# Side-chain swaps in a minibinder against a phospholipase

The site on this phospholipase asks a binder to cover hydrophobic side chains on helices and loops while accommodating the charges and exposed backbone among them. The binder here was an 82-residue minibinder that faced the site with two helices and their connecting loop. All structures and effects on binding described here were computed, and none was measured in a laboratory.

Target sequence: MTKAQKIKKLASLSGNSGASRDRWHAALTQHLQGKAAIKKYRFDWGTDYCSGAPEKIAGGYNFTFSCYRHDFGYRNYKKTVGKKAFKKSHKARIDKAFYTDMKSACGAKFWADPYTPSQRKKLKAACLKTAKKYYEAVVAVG

Starting binder sequence: SEVEAMEKLLRLAKNYEAELERALASIRRKKAALIAAGKDAPEDGGYTLAELSRYERIYTADLRMTRELIKAAKERLARQAQ

Folding the sequences together gives this model.
């Protein structure tokens, strides 16, 4: 496995799109299964998830995988290209992908009983506000 | 550590599995009620039949993925404990 091949795969898994998120989920499953197709890249699958922040927030939305994919991008780019190149060329995209992932999670949420239409609207807005806060926090850290 | 992250993944995934099962049961009950009434939407302004069908597709896919992750995580942890 060349460094260039690893970087190409990493970019495929850490992009700012739903397709990239889906590829990352499949890669995580392959990793847990011990499949050679993903093991050969020697990715770091360690994570702190949302770093002690709630993955599931008031009103039942869940950012677990959004945080994990963001950590995956950070850890693996830093190890593969170094902190300086990561910050210069990749961090912004990975942060934007995190924000996109969280917004998608907010949009996909089914609010079970007993929520009224008005309550669901407020809960979705709170979800999006929290997603924005998490995004701004990772952008600022730098 | 990777082990700690995987143990937490298993706990979170099991909690999410239970949530998805409850949500799907609610979605299916609401769909059945609307179909039986010949309506596309409830009178109380709740989810429409179209919205319920969309969430059913999303949650069914998520439940399948979540169960596969749980199985893979359990098997991996069992191998590591040997």
């Amino acid at each position: 496995m060349t460094k260039a091949q690893k970087i190409k795969k990493l970019a495929s898994l850490s992009g700012n799109s739903g397709a990239s998120r889906d590829r990352w989920h499949a890669a995580l499953t392959q990793h847990l299964q011990g499949k050679a197709a993903i093991k050969k890249y020697r990715f770091d699958w360690g994570t702190d998830y949302c770093s002690g922040a709630p993955e599931k927030i008031a009103g039942g939305y869940n950012f677990t995988f959004s945080c994990y994919r963001h950590d995956f991008g950070y850890r693996n780019y830093k190890k593969t290209v170094g902190k300086k190149a990561f910050k210069k060329s990749h961090k912004a995209r990975i942060d934007k992908a995190f924000y996109t992932d969280m917004k998608s999670a907010c949009g996909a949420k089914f609010w079970a009983d007993p929520y009224t239409p008005s309550q669901r609207k407020k809960l979705k807005a709170a979800c999006l506000k929290t997603a924005k806060k998490y995004y701004e926090a990772v952008v600022a850290v730098g | 550590s990777e082990v700690e992250a995987m143990e937490k993944l298993l706990r979170l995934a099991k909690n999410y599995e239970a949530e998805l099962e409850r949500a799907l049961a609610s979605i299916r009950r609401k769909k059945a009620a609307l179909i039986a009434a010949g309506k596309d939407a409830p009178e109380d302004g709740g989810y429409t039949l179209a919205e319920l069908s969309r969430y059913e597709r999303i949650y069914t896919a998520d439940l399948r993925m979540t169960r596969e992750l749980i199985k893979a995580a359990k098997e991996r942890l069992a191998r590591q404990a040997q």

Each design was built from and compared with the baseline, the best design up to that point. Swaps were always in the binder, and target residues are identified as such.

1. The first design had phenylalanine in place of Tyr47 and threonine in place of Ala72. From the loop, Tyr47 had touched target Phe110 and Arg120 and hydrogen-bonded to the backbone of target Trp111, while Ala72, in the second helix, had met target Leu32. The pair ranked far lower. No reliable binding arrangement emerged, so neither swap could be singled out.

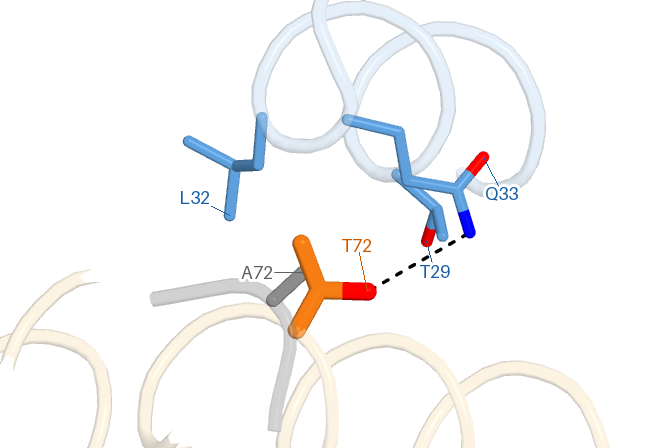
Threonine (orange) in place of Ala72 (gray), with target Thr29, Leu32 and Gln33 (blue). Dashes in these pictures mark polar contacts in a single prediction; only those that persist from model to model count as bonds in the text.

2. Valine went in place of Arg79, which had grazed target Leu32 and Gln33 from the end of the second helix. The ranking was essentially unchanged. Valine made no lasting contact, suggesting that the arginine had contributed little.

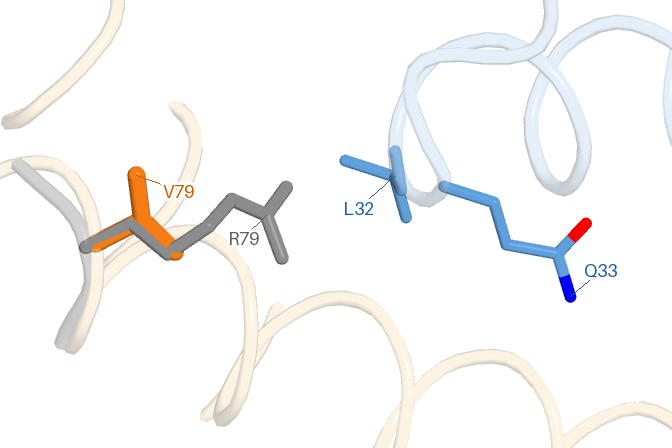
Valine in place of Arg79, with target Leu32 and Gln33.

3. This design carried valine in place of Ala73, a second-helix residue just within reach of target Leu32. It came out about level in the prediction. Valine rested more fully against that leucine, but the extra nonpolar contact brought no evident benefit.

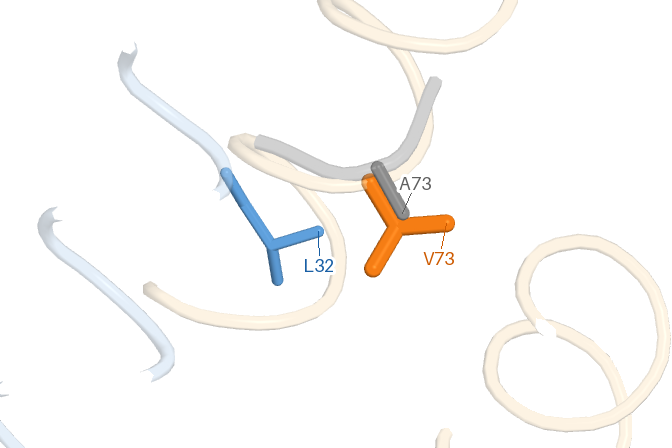
Valine in place of Ala73, with target Leu32.

4. Valine was put in place of Tyr47, the loop residue that had engaged target Phe110, Trp111 and Arg120. The swap was computed to be unfavorable. Valine found no steady partner, binder Ile27 and Tyr55 lost contact with target Phe110, and Tyr55 also left target Ala108. A short, branched side chain probably could not bridge the gap that tyrosine had spanned.

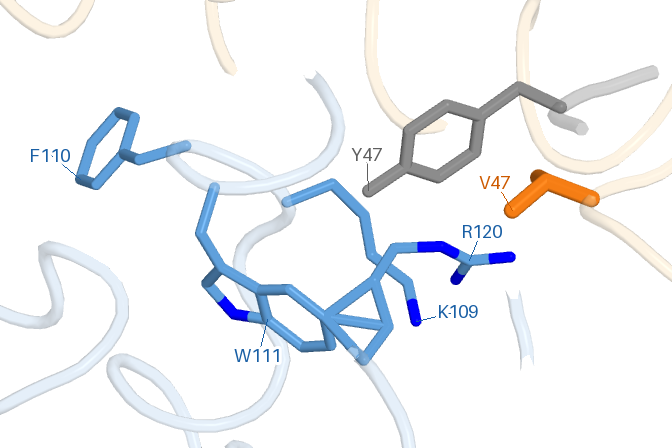
Valine in place of Tyr47, with target Phe110, Trp111 and Arg120.

5. Phenylalanine stood in place of Tyr59, which had leaned from the second helix against target Phe110 and hydrogen-bonded to its backbone. The design ranked alongside the baseline. The ring now met target Ala108, while binder Leu12, Tyr55 and Met65 lost contact with target Tyr49, Ala108 and His25, respectively. The hydroxyl appeared dispensable.

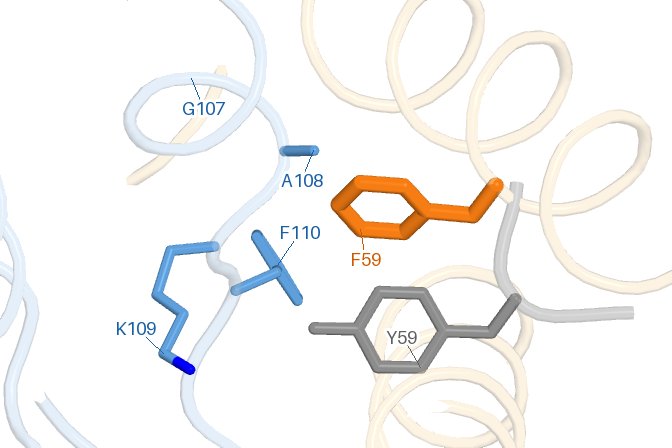
Phenylalanine in place of Tyr59, with target Ala108 and Phe110.

6. Next came lysine in place of Arg76, a second-helix residue that had touched target Leu32 and donated a hydrogen bond to the backbone of target His31. The swap was computed to be neutral. Lysine kept the leucine contact without the hydrogen bond, which therefore seemed to matter little.

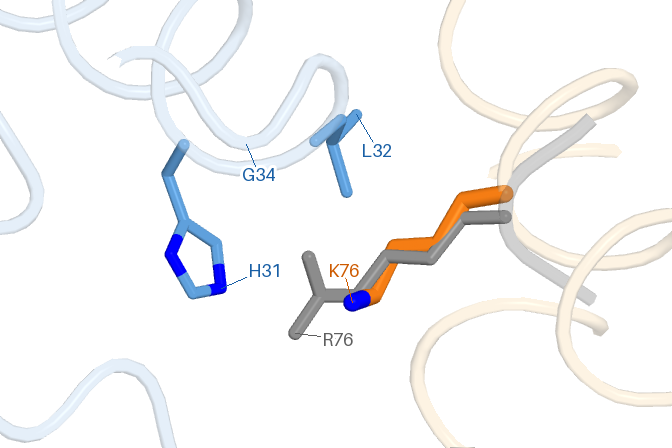
Lysine in place of Arg76, with target His31 and Leu32.

7. In the first helix, lysine went in place of Glu19, which had formed a salt bridge with target Lys109. This was predicted to destabilize the complex greatly. The new lysine only brushed target Gly60 and Phe110, and the binder shifted. Its Ile27 moved from target Phe110 to Trp111, and its Lys30 lost a salt bridge to target Asp113. Lost attraction, perhaps compounded by repulsion between the lysines, was the likely cause.

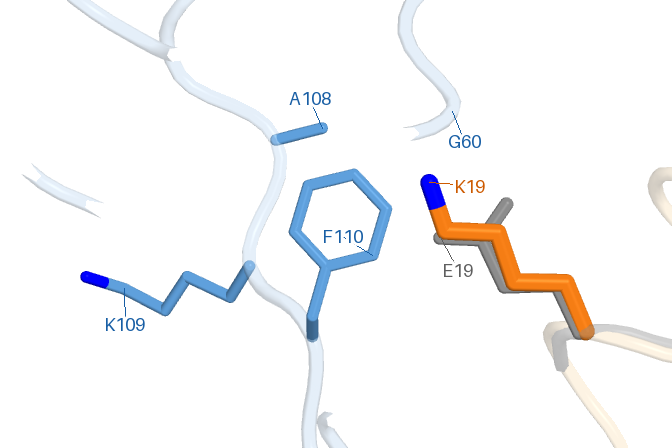
Lysine in place of Glu19, with target Gly60, Lys109 and Phe110, and the old binder overlaid on the new pose.

8. This design combined arginine in place of Met6 with glycine in place of Tyr59. Met6 had touched target Leu32 from the first helix, and Tyr59 had held target Phe110 through packing and a backbone hydrogen bond. The combination came out behind in the prediction. Arginine retained the leucine contact and hydrogen-bonded to target His31, but glycine had no stable contact and the binder moved. Losing the ring was a plausible cause, though neither swap was tested alone.

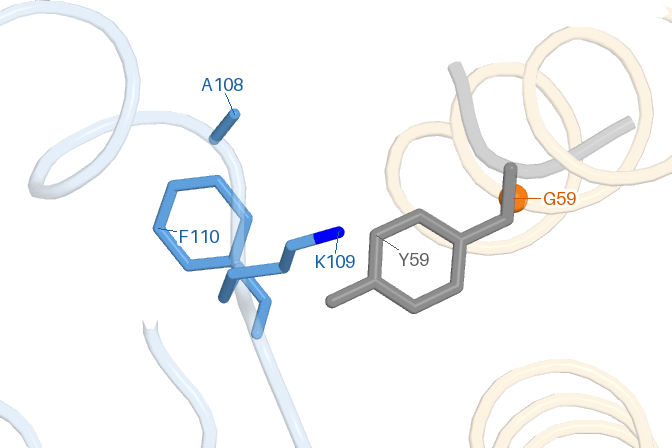
Glycine in place of Tyr59, with target Ala108, Lys109 and Phe110.

9. Valine was tried in place of Ile27, which had rested against target Phe110 from the first helix. The ranking scarcely moved. Valine reached the same ring, so a branched hydrophobic side chain one carbon smaller apparently sufficed.

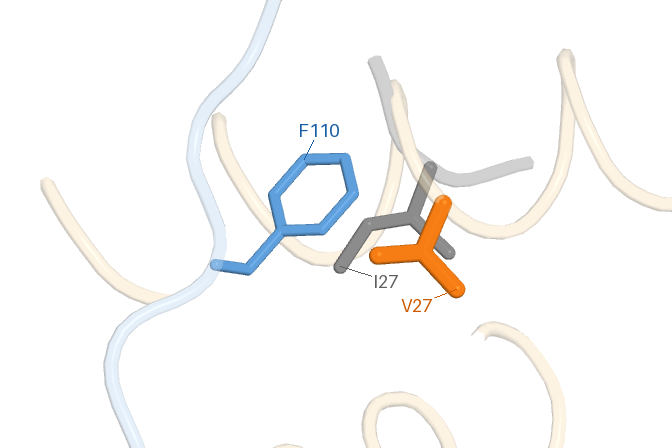
Valine in place of Ile27, with target Phe110.

10. The second helix received threonine in place of Arg54, which had lightly touched target Gly107. The design ranked lower. Threonine made no persistent contact, and binder Tyr55 left target Ala108. That contact had also vanished without penalty in design 5, so the contacts did not clearly explain the result.

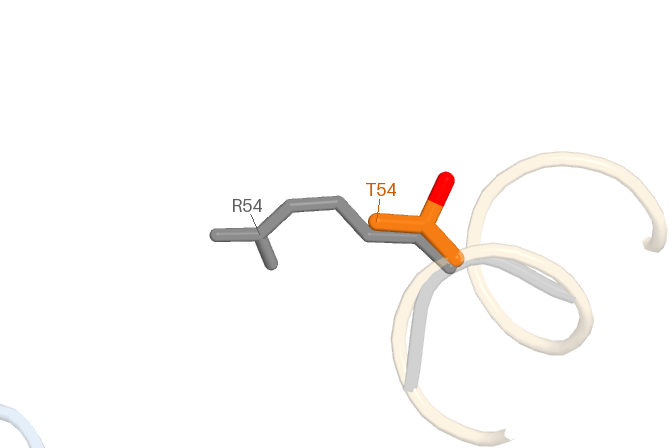
Threonine in place of Arg54, with the old binder overlaid on the new pose.

11. Tryptophan went in place of Glu19, the first-helix partner of target Lys109. The swap was computed to be strongly unfavorable. Tryptophan lay against the lysine, while binder Ile27 and Tyr47 lost target Phe110, and binder Ile27, Tyr55 and Tyr59 picked up target Trp111. The new packing seemingly could not replace the charge pair.

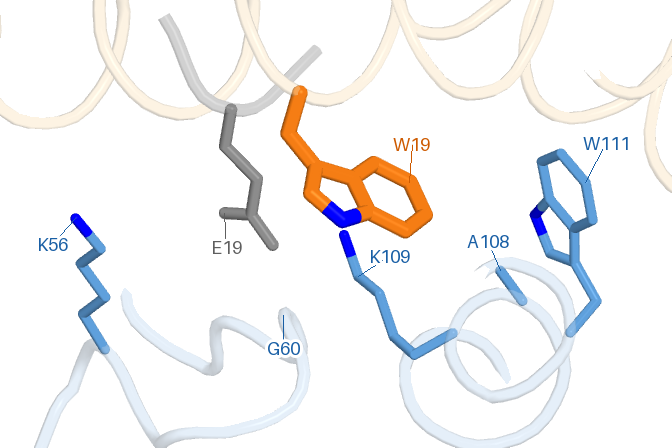
Tryptophan in place of Glu19, with target Lys109 and Trp111.

12. Methionine, flexible and uncharged, was put in place of Glu19 opposite target Lys109. This design came out far behind in the prediction. Methionine hardly reached the lysine, and the binder shifted toward target Trp111, breaking the bridge from its Lys30 to target Asp113. With positive, aromatic and flexible replacements all faring poorly, the missing negative charge was the simplest shared explanation.

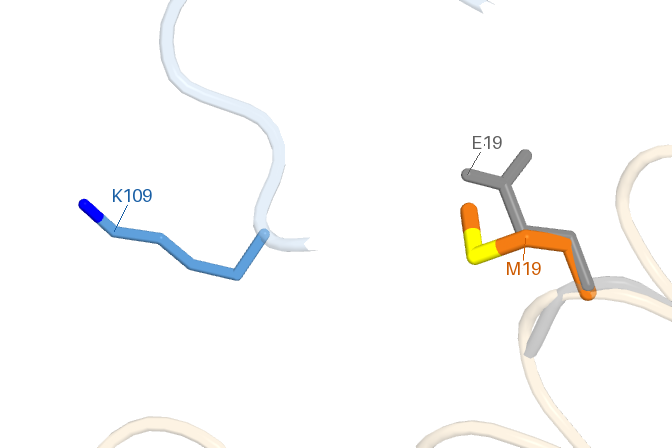
Methionine in place of Glu19, with target Lys109 and the old binder overlaid on the new pose.

13. Threonines stood in place of Met65 and Glu68 in the second helix. Methionine had contacted target His25, and glutamate had skimmed target Thr29. The pair ranked about the same as the baseline. Binder Thr65 had no steady partner and Thr68 only grazed target Thr29 and Gln33, suggesting that neither original side chain was essential.

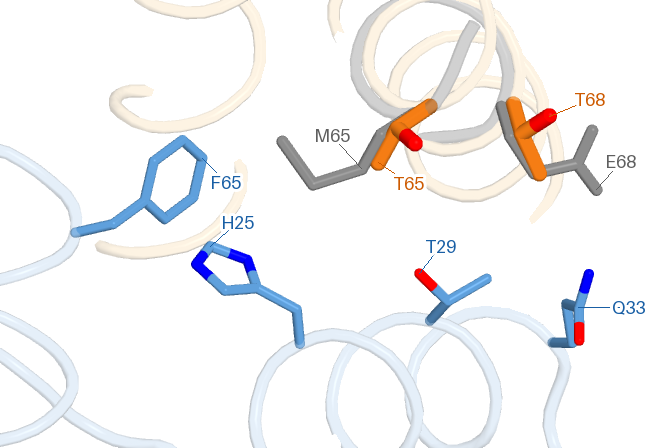
Threonines in place of Met65 and Glu68, with target His25, Thr29, Gln33 and Phe65.

14. The loop received lysine in place of Tyr47, which had lain against target Phe110 and Arg120 and bonded to the backbone of target Trp111. The swap was predicted to destabilize the complex. Lysine met target Trp111 in a shifted arrangement that separated binder Ile27 from target Phe110 and binder Lys30 from target Asp113. Length alone apparently could not substitute for tyrosine's ring and hydroxyl.

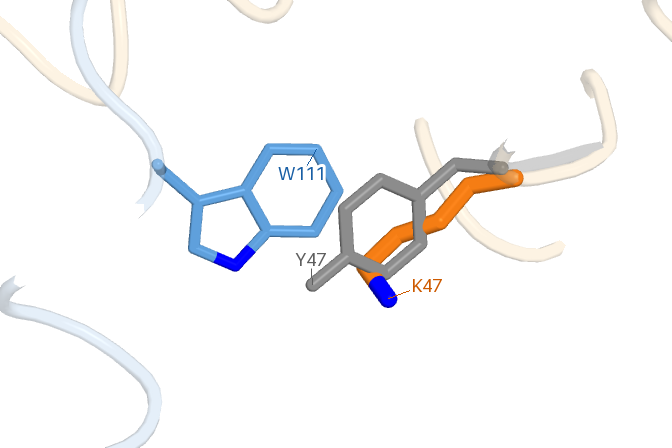
Lysine in place of Tyr47, with target Trp111 and the old binder overlaid on the new pose.

15. Glycine went in place of Ala23, a first-helix residue in glancing contact with target Phe110. The design ranked higher and became the baseline. Glycine also only grazed that residue, but binder Arg54 gained a hydrogen bond to the backbone of target Gly107. Glycine usually costs helix stability, yet removing a methyl group here may have let the surfaces settle together.

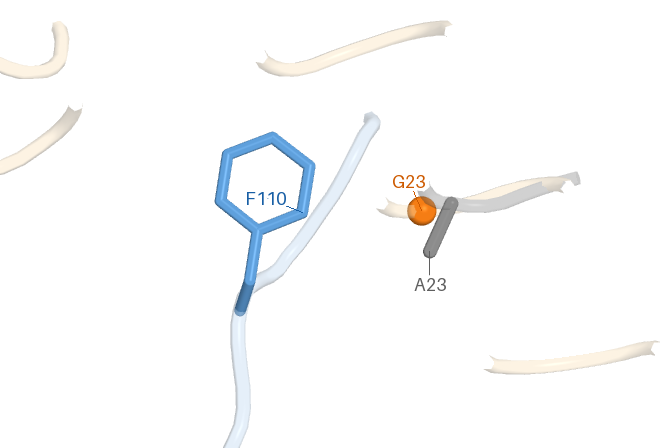
Glycine in place of Ala23, with target Phe110.

16. With Gly23 retained, histidine was tried in place of Ala72, which had touched target Leu32 from the second helix. The prediction showed no clear change, and alanine stayed. Histidine contacted target Leu32 and Gln33 and hydrogen-bonded to the latter. That bond may merely have replaced one with water.

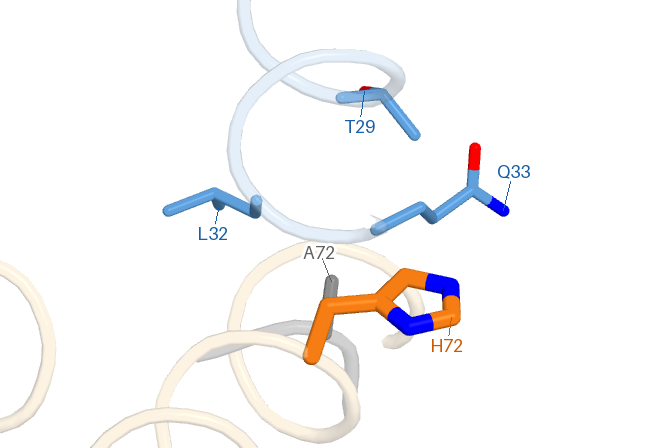
Histidine in place of Ala72, with target Thr29, Leu32 and Gln33.

17. This design paired isoleucine in place of Leu12 with lysine in place of Ala61. Leu12, in the first helix, had touched target Tyr49 and Thr64, whereas Ala61, in the second, had no regular partner. The pair came out ahead in the prediction, and both swaps joined the baseline. Isoleucine kept the old contacts and added target Phe65, lysine formed a salt bridge with target Asp22, and binder Leu69 gained target His25 and Thr29. Closer packing, the new charge pair or both could have been responsible.

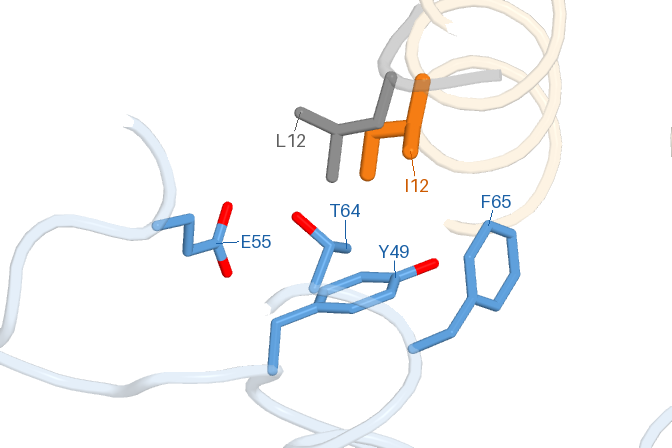
Isoleucine in place of Leu12, with target Tyr49, Thr64 and Phe65.

18. Asparagine was put in place of Met6, which had rested on target Leu32 near the start of the first helix. The swap was computed to be favorable and was carried forward. Asparagine scarcely touched the leucine, while binder Leu9 gained target Leu28 and binder Arg54 lost its bond to target Gly107. The smaller residue may have eased neighboring packing, though the contacts left the cause uncertain.

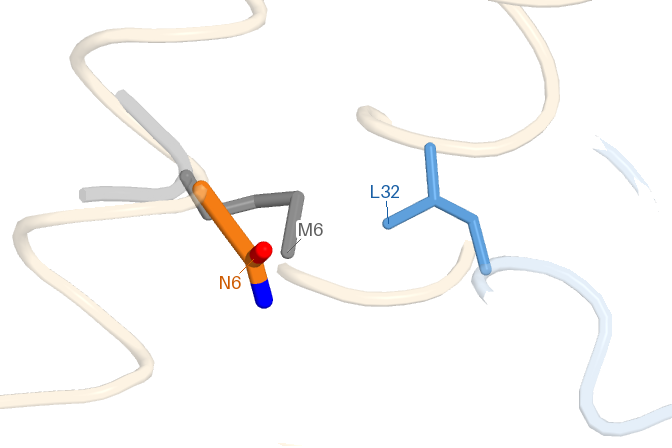
Asparagine in place of Met6, with target Leu32.

19. Glutamine went in place of Tyr16 in the first helix, and leucine in place of Glu68 in the second. The old residues had brushed target Asn62 and Thr29, respectively. The design ranked about level with the baseline, and neither swap was kept. Glutamine lay against target Phe65 and leucine remained at the edge of target Thr29, apparently with little net effect.

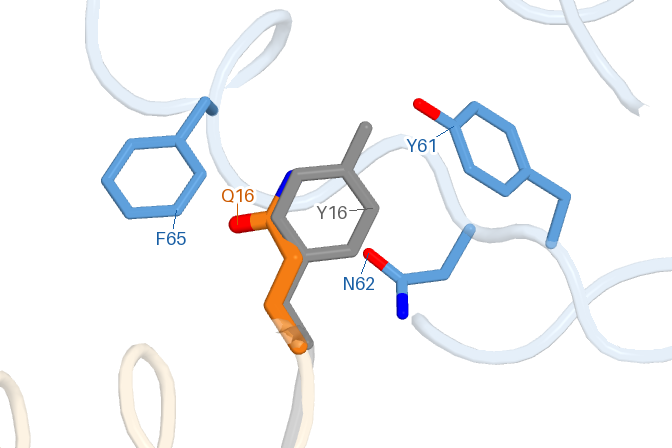
Glutamine in place of Tyr16, with target Tyr61, Asn62 and Phe65.

Design 18 was the best overall and ranked far higher than the start, with a confidently predicted interface. It carried asparagine in place of Met6, isoleucine in place of Leu12, glycine in place of Ala23 and lysine in place of Ala61.

Final binder sequence: SEVEANEKLLRIAKNYEAELERGLASIRRKKAALIAAGKDAPEDGGYTLAELSRYERIYTKDLRMTRELIKAAKERLARQAQ

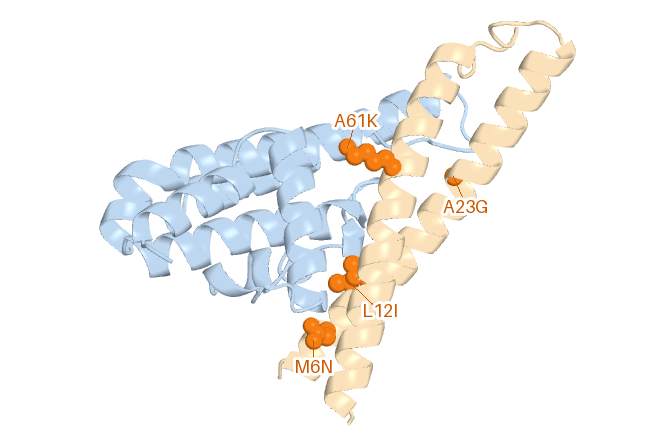
The final complex, with the target in pale blue, the binder in pale orange and the side chains that differ from the start as orange spheres.

At the target loop around Phe110, the predictions favored glutamate at binder position 19, paired with target Lys109, and tyrosine at binder position 47, which offered both aromatic packing and hydrogen bonding. Binder Ile27, Tyr55 and Tyr59 gathered around target Phe110, with binder Lys30 bridging to target Asp113. Nearby on the binder, glycine was preferred to alanine at 23 and arginine to threonine at 54, while valine at 27 and phenylalanine at 59 were tolerated.

Along the target's helices, the favored design laid hydrophobic Leu9, Ile12 and Leu69 around target Phe65 and set Lys61 against target Asp22, although the swaps at 12 and 61 were only assessed together. Small, polar asparagine was preferred to methionine at binder position 6, and extra contacts from positions 72 and 73 brought no predicted gain. The predictions argued most clearly against removing the binder's negative charge at 19 or replacing its tyrosine at 47, and more tentatively against losing the ring at 59.